Nanobody design against a tail assembly chaperone

The site on this tail assembly chaperone posed a mixed chemical problem: its largely helical surface placed methionine, leucine and phenylalanine side chains beside charged and polar ones. A binder had to cover the hydrophobic part while giving any polar groups it buried a partner in place of water. None of these nanobodies was made or assayed; all structures and binding effects were computed.

Target sequence: MANPIKGEIAFDADGTPYKLVFDFNAIVAIEEEFDIKMEDLGEVMGAKASSFRKVFQIGLQRFHDDVTEEEAGDIITAVGTAEASQLITRAFQASFPATEAGNTNARPQKAKGRRTG

Starting nanobody: QVQLVESGGGVVQTGDSLMLSCTVSGHTSGIIIMGWFRQTPRKQREFVAAISTLIKLLIYGNSVKGRFTVSRDNAKNMVYLRMNSLKPEDTAVYFCAVDTGRSTSTTINDVDYYWGQGTQVTVSS

Computed backbone of the complex, before any changes:
């Protein structure tokens, strides 16, 4: 199965299965926590490890509402920071695909995007 | 369906800086990560740096954190790697890579990337 139907991303950390998802409530929680626009989230996460950890915890809340910030940090350590960043990226993209017309001509005159290259 | 062209490689001295560029063309909708890998003299491909397209998260391999900076130009579909404080161990072929989510793997080295042809960086001692 290549398709996370609800934008969830499954992974294992030290033999424990987890699911990461950034649903609408997760987005609200992020905006309330950081008071930023979503396109600026990467800068906030990159600036402070605590911000990175908090975003990861928020992404776990839908399926793992008992995971604390410290436990989220332990999970990040177990998978590695680069891998955790990949998981977050995949989960965001799965919840917010670039267009509803990814492989179709949903906008007839612009489905291929009159952009060259 | 995605084409990647790297440029900017060359021969430099220890301590120098260098900037690599990658132009991404073709069907670029759906790209979720743009970044760089390298193949070192030890013959093992190593993740270097990447940037997510939606939230602009910067991702760095441990060996380059603090010395290298990844960035992108959204309007031009370009991704850059600025390499500072270069060392002989940074000598490698550097590959541009993009992730479109076509594999289910989330392990950074196991993702099914589209790859560029590579550009050589050589750092003389």
């Amino acid at each position: 199965m290549a398709n996370p139907i609800k934008g969830e991303i499954a992974f294992d950390a030290d033999g424990t299965p987890y699911k990461l998802v950034f649903d609408f409530n997760a987005i609200v929680a992020i905006e309330e926590e950081f008071d930023i626009k979503m396109e600026d989230l990467g800068e906030v996460m990159g600036a402070k490890a605590s911000s990175f950890r908090k975003v990861f915890q928020i992404g776990l809340q839908r399926f793992h509402d008992d995971v604390t910030e410290e436990e989220a940090g332990d999970i990040i350590t177990a998978v590695g920071t680069a891998e955790a960043s990949q998981l977050i990226t995949r989960a965001f993209q799965a919840s917010f695909p670039a267009t509803e017309a990814g492989n179709t001509n949903a906008r007839p005159q612009k489905a291929k995007g009159r952009r060259t290259g | 369906q995605v084409q990647l062209v790297e440029s900017g490689g060359g021969v430099v001295q220890t301590g120098d800086s260098l900037m690599l560029s990658c132009t991404v063309s073709g069907h670029t909708s759906g790209i979720i990560i743009m970044g760089w890998f390298r193949q070192t003299p030890r013959k093992q491909r190593e993740f270097v740096a990447a940037i997510s397209t939606l939230i602009k998260l910067l991702i760095y391999g441990n060996s380059v954190k603090g010395r290298f900076t990844v960035s992108r130009d959204n309007a031009k579909n370009m991704v850059y790697l600025r390499m500072n404080s270069l060392k002989p161990e940074d000598t490698a072929v550097y590959f541009c890579a993009v992730d479109t989510g076509r594999s289910t793997s989330t392990t950074i080295n196991d993702v099914d990337y589209y790859w560029g042809q590579g550009t050589q960086v050589t750092v003389s001692s």

Residues are numbered sequentially along each chain, not by an antibody scheme. In the starting model, CDR2 covered the hydrophobic patch, CDR1 lay against target T89, R90 and Q93, and CDR3 engaged target I9, E83 and R90. Each variant was made by mutating the best design so far and was compared with that design.

Variant 1. T106→V changed a CDR3 threonine that rested against target I9. The predicted effect was positive, and the mutation was kept. The pose shifted, with V106 contacting target R90 as well as I9 and forming a backbone hydrogen bond to Q86. Valine resembles threonine with a methyl in place of the hydroxyl, which probably suited I9 and the aliphatic stem of R90.

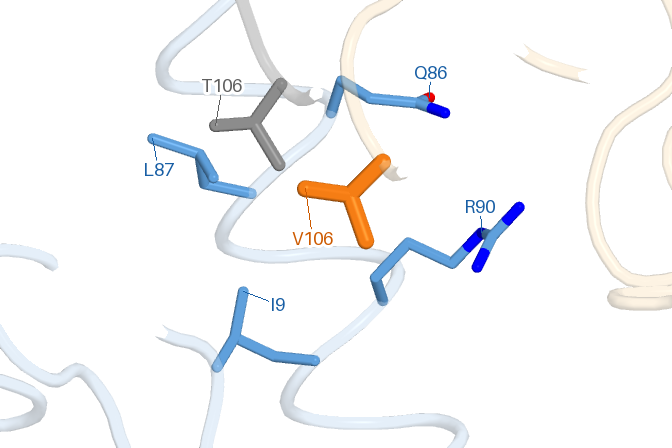
T106→V, with the old side chain in gray, the new one in orange, and target I9, Q86, L87 and R90 in blue. Only one of the repeated predictions is pictured each time, with dashes for its possible hydrogen bonds; the text follows the consensus of the predictions, so the two can differ.

Variant 2. I59→F enlarged a CDR2 residue that lay against target A82 and S85. It was predicted to impair binding severely and was dropped. The binder could not be placed reliably, so there were no contacts to explain the loss.

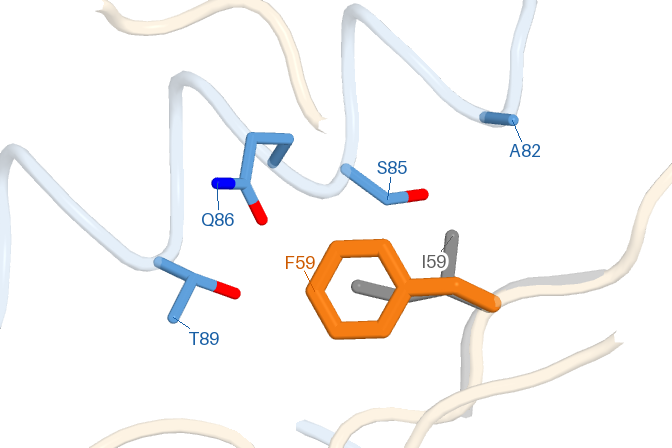
An overlay of I59→F beside target A82, S85, Q86 and T89.

Variant 3. S103→I + Y114→W altered CDR3, where S103 grazed target R90 and Y114 had no consistent contact. The pair was computed to be strongly unfavorable and was discarded. No dependable pose emerged, and neither mutation could be singled out as the cause.

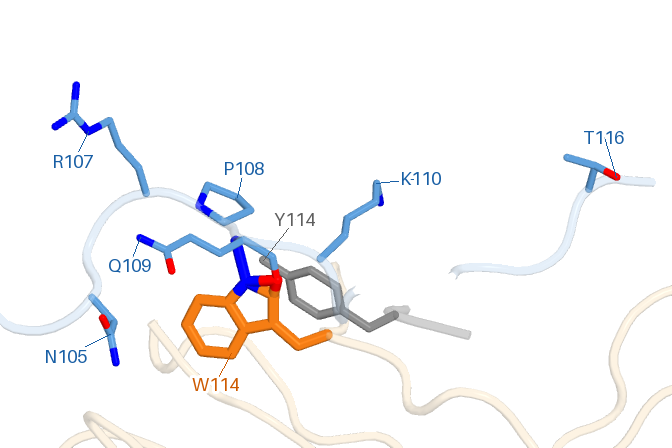
Y114→W with target N105, R107, P108, Q109, K110 and T116.

Variant 4. S103→K put a lysine in place of the same serine at the edge of target R90. This variant was predicted to bind much more weakly and was not kept. K103 made a backbone hydrogen bond to R90, but the pose shifted, and binder V106 and I108 lost their packing against target I9 and E83, respectively. A long, positive side chain near an arginine may have displaced the loop.

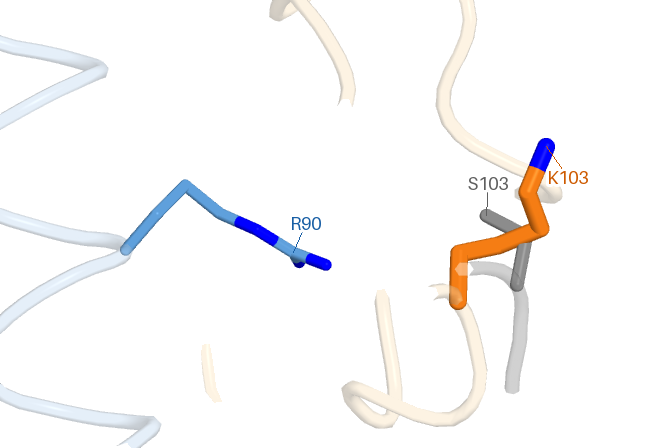
An overlay of S103→K next to target R90.

Variant 5. S52→D introduced an acid where a CDR2 serine sat against target T89. The predicted effect was negative, so serine stayed. D52 still touched T89, leaving no clear explanation in the contacts, although stripping water from a carboxylate could have been costly.

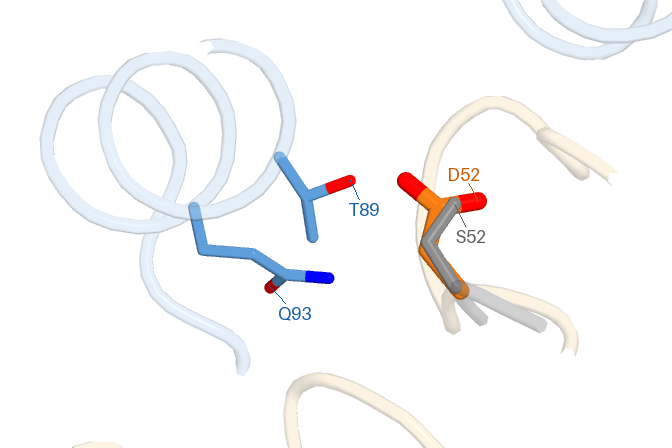
S52→D near target T89 and Q93.

Variant 6. G101→S added a side chain to a CDR3 glycine that only brushed target R90. It was computed to be highly unfavorable and was set aside. S101 remained marginal to R90, while the pose moved and binder S105 lost its backbone hydrogen bond to that arginine. The loop may have depended on glycine's small size or conformational freedom.

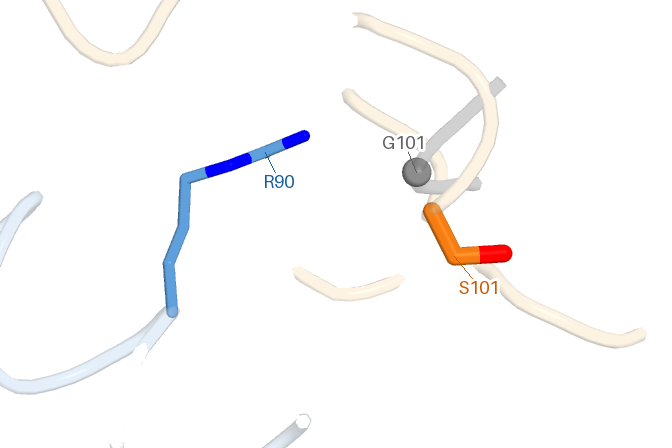
G101→S beside target R90.

Variant 7. I59→D placed a charge at the CDR2 position that contacted target A82 and S85. Predicted binding was far weaker, and the mutation was dropped. D59 retained only A82. Binder L54 gained contact with target Q93, but V106 left target I9 and I108 lost its backbone hydrogen bond to target E83. A short, charged side chain was probably a poor cover for this part of the helix.

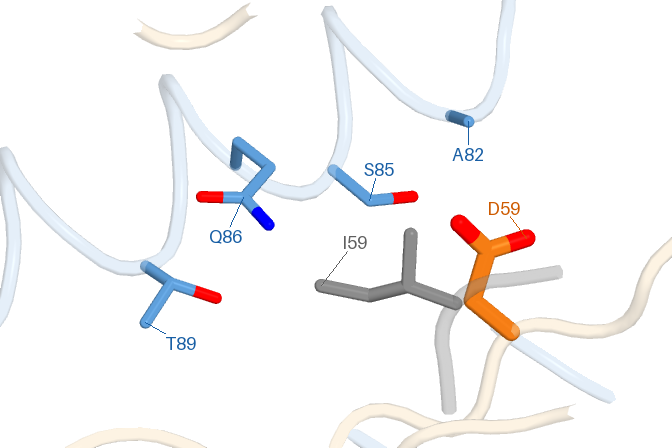
I59→D with target A82, S85, Q86 and T89.

Variant 8. R102→P replaced a CDR3 arginine that had no lasting contact with the target. The predicted effect was strongly negative, and arginine was retained. The resulting pose was uncertain. Proline restricts the backbone and removes its amide hydrogen, so it may have distorted the loop around target R90.

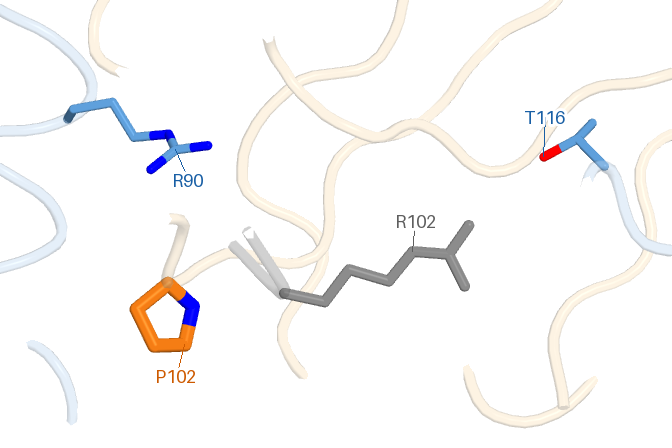
An overlay of R102→P with target R90 and T116.

Variant 9. I33→Q exchanged a CDR1 isoleucine lying against target T89 for a polar residue. It was predicted to improve binding and was carried forward alongside V106. Q33 formed a hydrogen bond to target Q86, and binder I55 gained contact with target M38. The amide probably helped by giving a polar target side chain a partner that isoleucine could not supply.

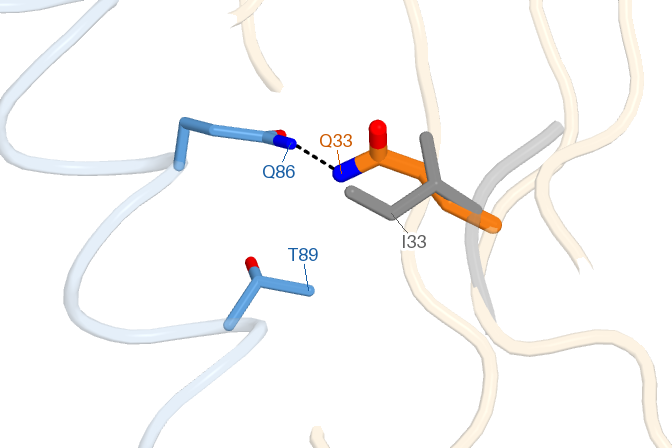
I33→Q near target Q86 and T89.

Variant 10. I59→F + N109→Y changed the CDR2 residue over target A82 and S85, together with a CDR3 asparagine that skimmed target E83. The variant was predicted to bind more tightly, and both mutations were kept. F59 covered A82, S85 and now Q86, while Y109 still hardly touched E83. Binder framework residue F47 reached A82, and binder S103 made a backbone hydrogen bond to target R90. Broader packing may have helped, but given variant 2, the ring apparently needed Y109, the earlier Q33, or both.

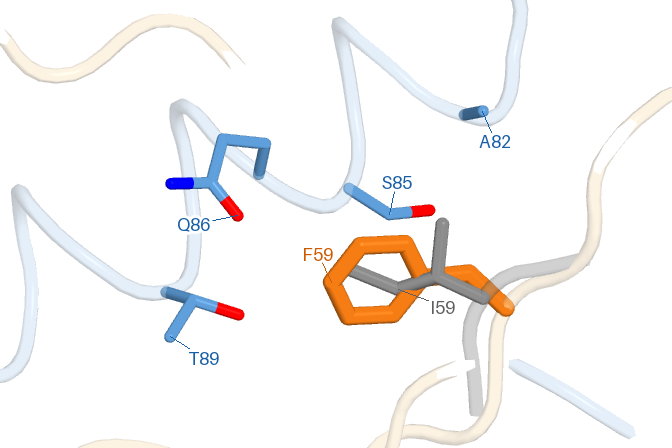
An overlay of I59→F against target A82, S85, Q86 and T89.

Variant 11. L57→I moved the branch point of a CDR2 side chain nestled among target G42, M45, F52 and S85. This was computed to be very unfavorable, and leucine stayed. There was no trustworthy pose to inspect, but branching closer to the backbone may have spoiled a close fit.

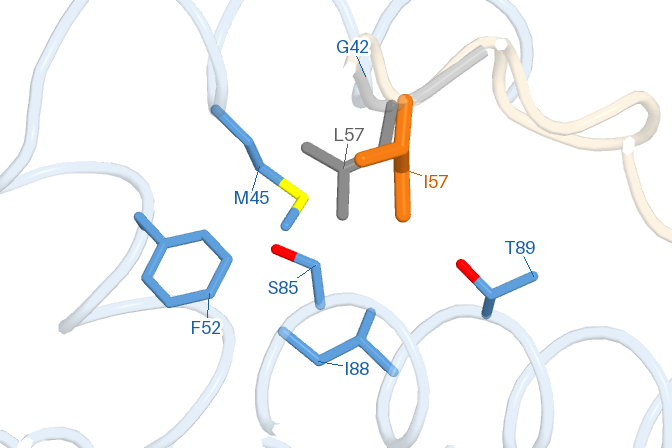
L57→I among target G42, M45, F52, S85, I88 and T89.

Variant 12. Y113→F removed the hydroxyl from a CDR3 tyrosine in marginal contact with target Q86. It was predicted to impair binding greatly and was discarded. The binder's placement became uncertain, and so light an original contact did not account for so large a loss.

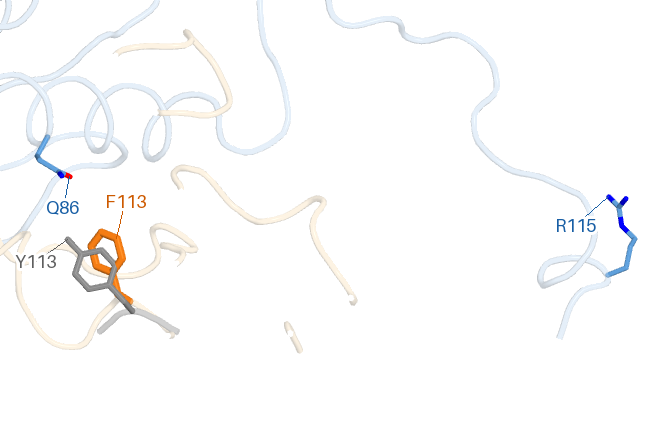
Y113→F with target Q86 and R115.

Variant 13. S29→F added an aromatic ring at a CDR1 position with no regular target contact. Predicted binding was essentially unchanged, and the mutation was not adopted. In a shifted pose, F29 rested on target E100, while binder S105 lost its backbone hydrogen bond to target R90. The gain and the loss may have cancelled.

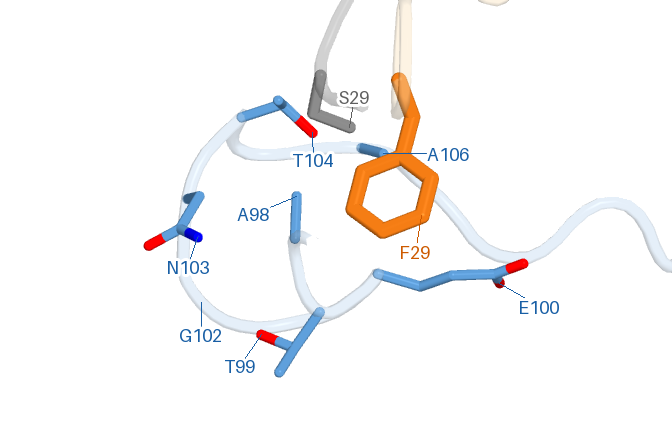
S29→F near target A98, T99, E100, G102, N103, T104 and A106.

Variant 14. L54→I + T107→R changed a CDR2 leucine lying on target F92 and F96 and a CDR3 threonine that grazed target E83 and Q86. The pair was computed to be unfavorable, and neither was kept. R107 formed a salt bridge with E83, and binder S52 gained a hydrogen bond to target T89, but I54 traded the phenylalanines for target Q93. The lost hydrophobic packing plausibly outweighed the polar gains, though neither mutation was tried alone.

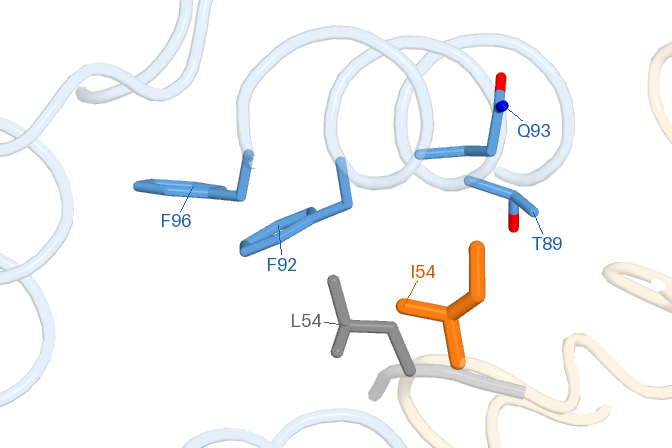
L54→I beside target T89, F92, Q93 and F96.

Variant 15. I32→S shortened a CDR1 side chain that leaned on target R90 and Q93. The predicted effect was large and negative, so isoleucine remained. No reliable pose was obtained. Serine was probably too small and polar to cover the aliphatic portions of those target residues.

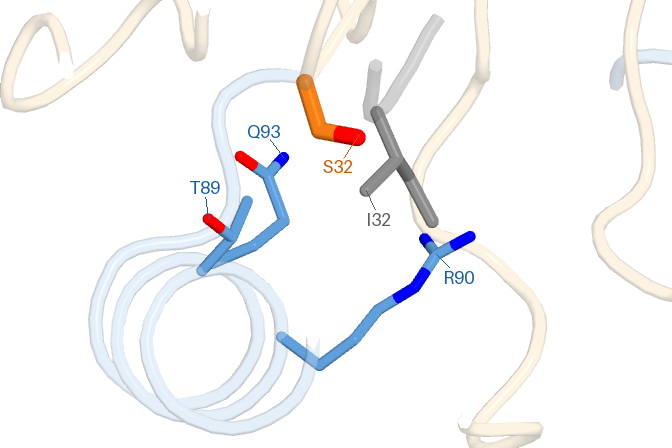
I32→S with target T89, R90 and Q93.

The best design overall was variant 10, carrying I33→Q + I59→F + T106→V + N109→Y. It was predicted to bind far more tightly than the starting nanobody, and its interface was modelled with confidence.

Final nanobody: QVQLVESGGGVVQTGDSLMLSCTVSGHTSGIIQMGWFRQTPRKQREFVAAISTLIKLLFYGNSVKGRFTVSRDNAKNMVYLRMNSLKPEDTAVYFCAVDTGRSTSVTIYDVDYYWGQGTQVTVSS

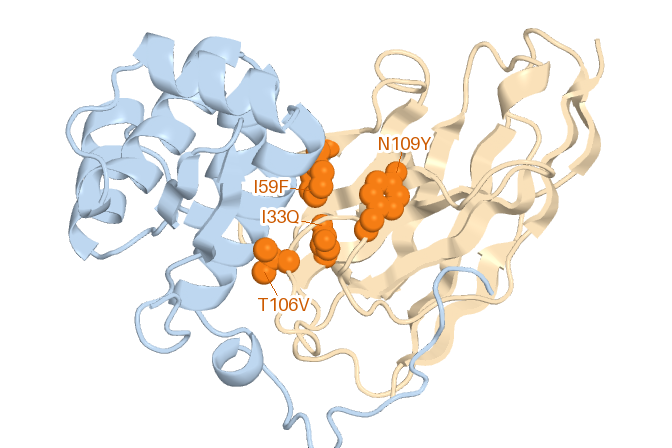
The final complex, with the target in pale blue, the binder in pale orange, and the side chains that differ from the start as orange spheres.

On the hydrophobic side of the site, the predictions favored closely fitting aliphatic residues in CDR2: L54 on target F92 and F96, and L57 among target G42, M45, F52 and S85. Binder I55, which was never varied, covered target M38, L41 and F92 and made a backbone hydrogen bond to G42. Along the more polar helix, the favored binder residues were I32 against target R90 and Q93, a glutamine at 33 to pair with target Q86, and a small, neutral S52 at target T89. Binder position 59 called for a nonpolar side chain, with phenylalanine favored only in the design that also held Q33 and Y109.

In CDR3, the favored arrangement held target R90 through a salt bridge from D99 and backbone hydrogen bonds from S103 and S105, with a nonpolar V106 on target I9 and I108 anchored at target E83. The predictions argued against aspartate at binder positions 52 or 59, serine at 32, isoleucine at 57 and removal of the Y113 hydroxyl. They also favored leaving binder G101, R102 and S103 alone, since even residues with little direct contact appeared to help shape the loop around target R90.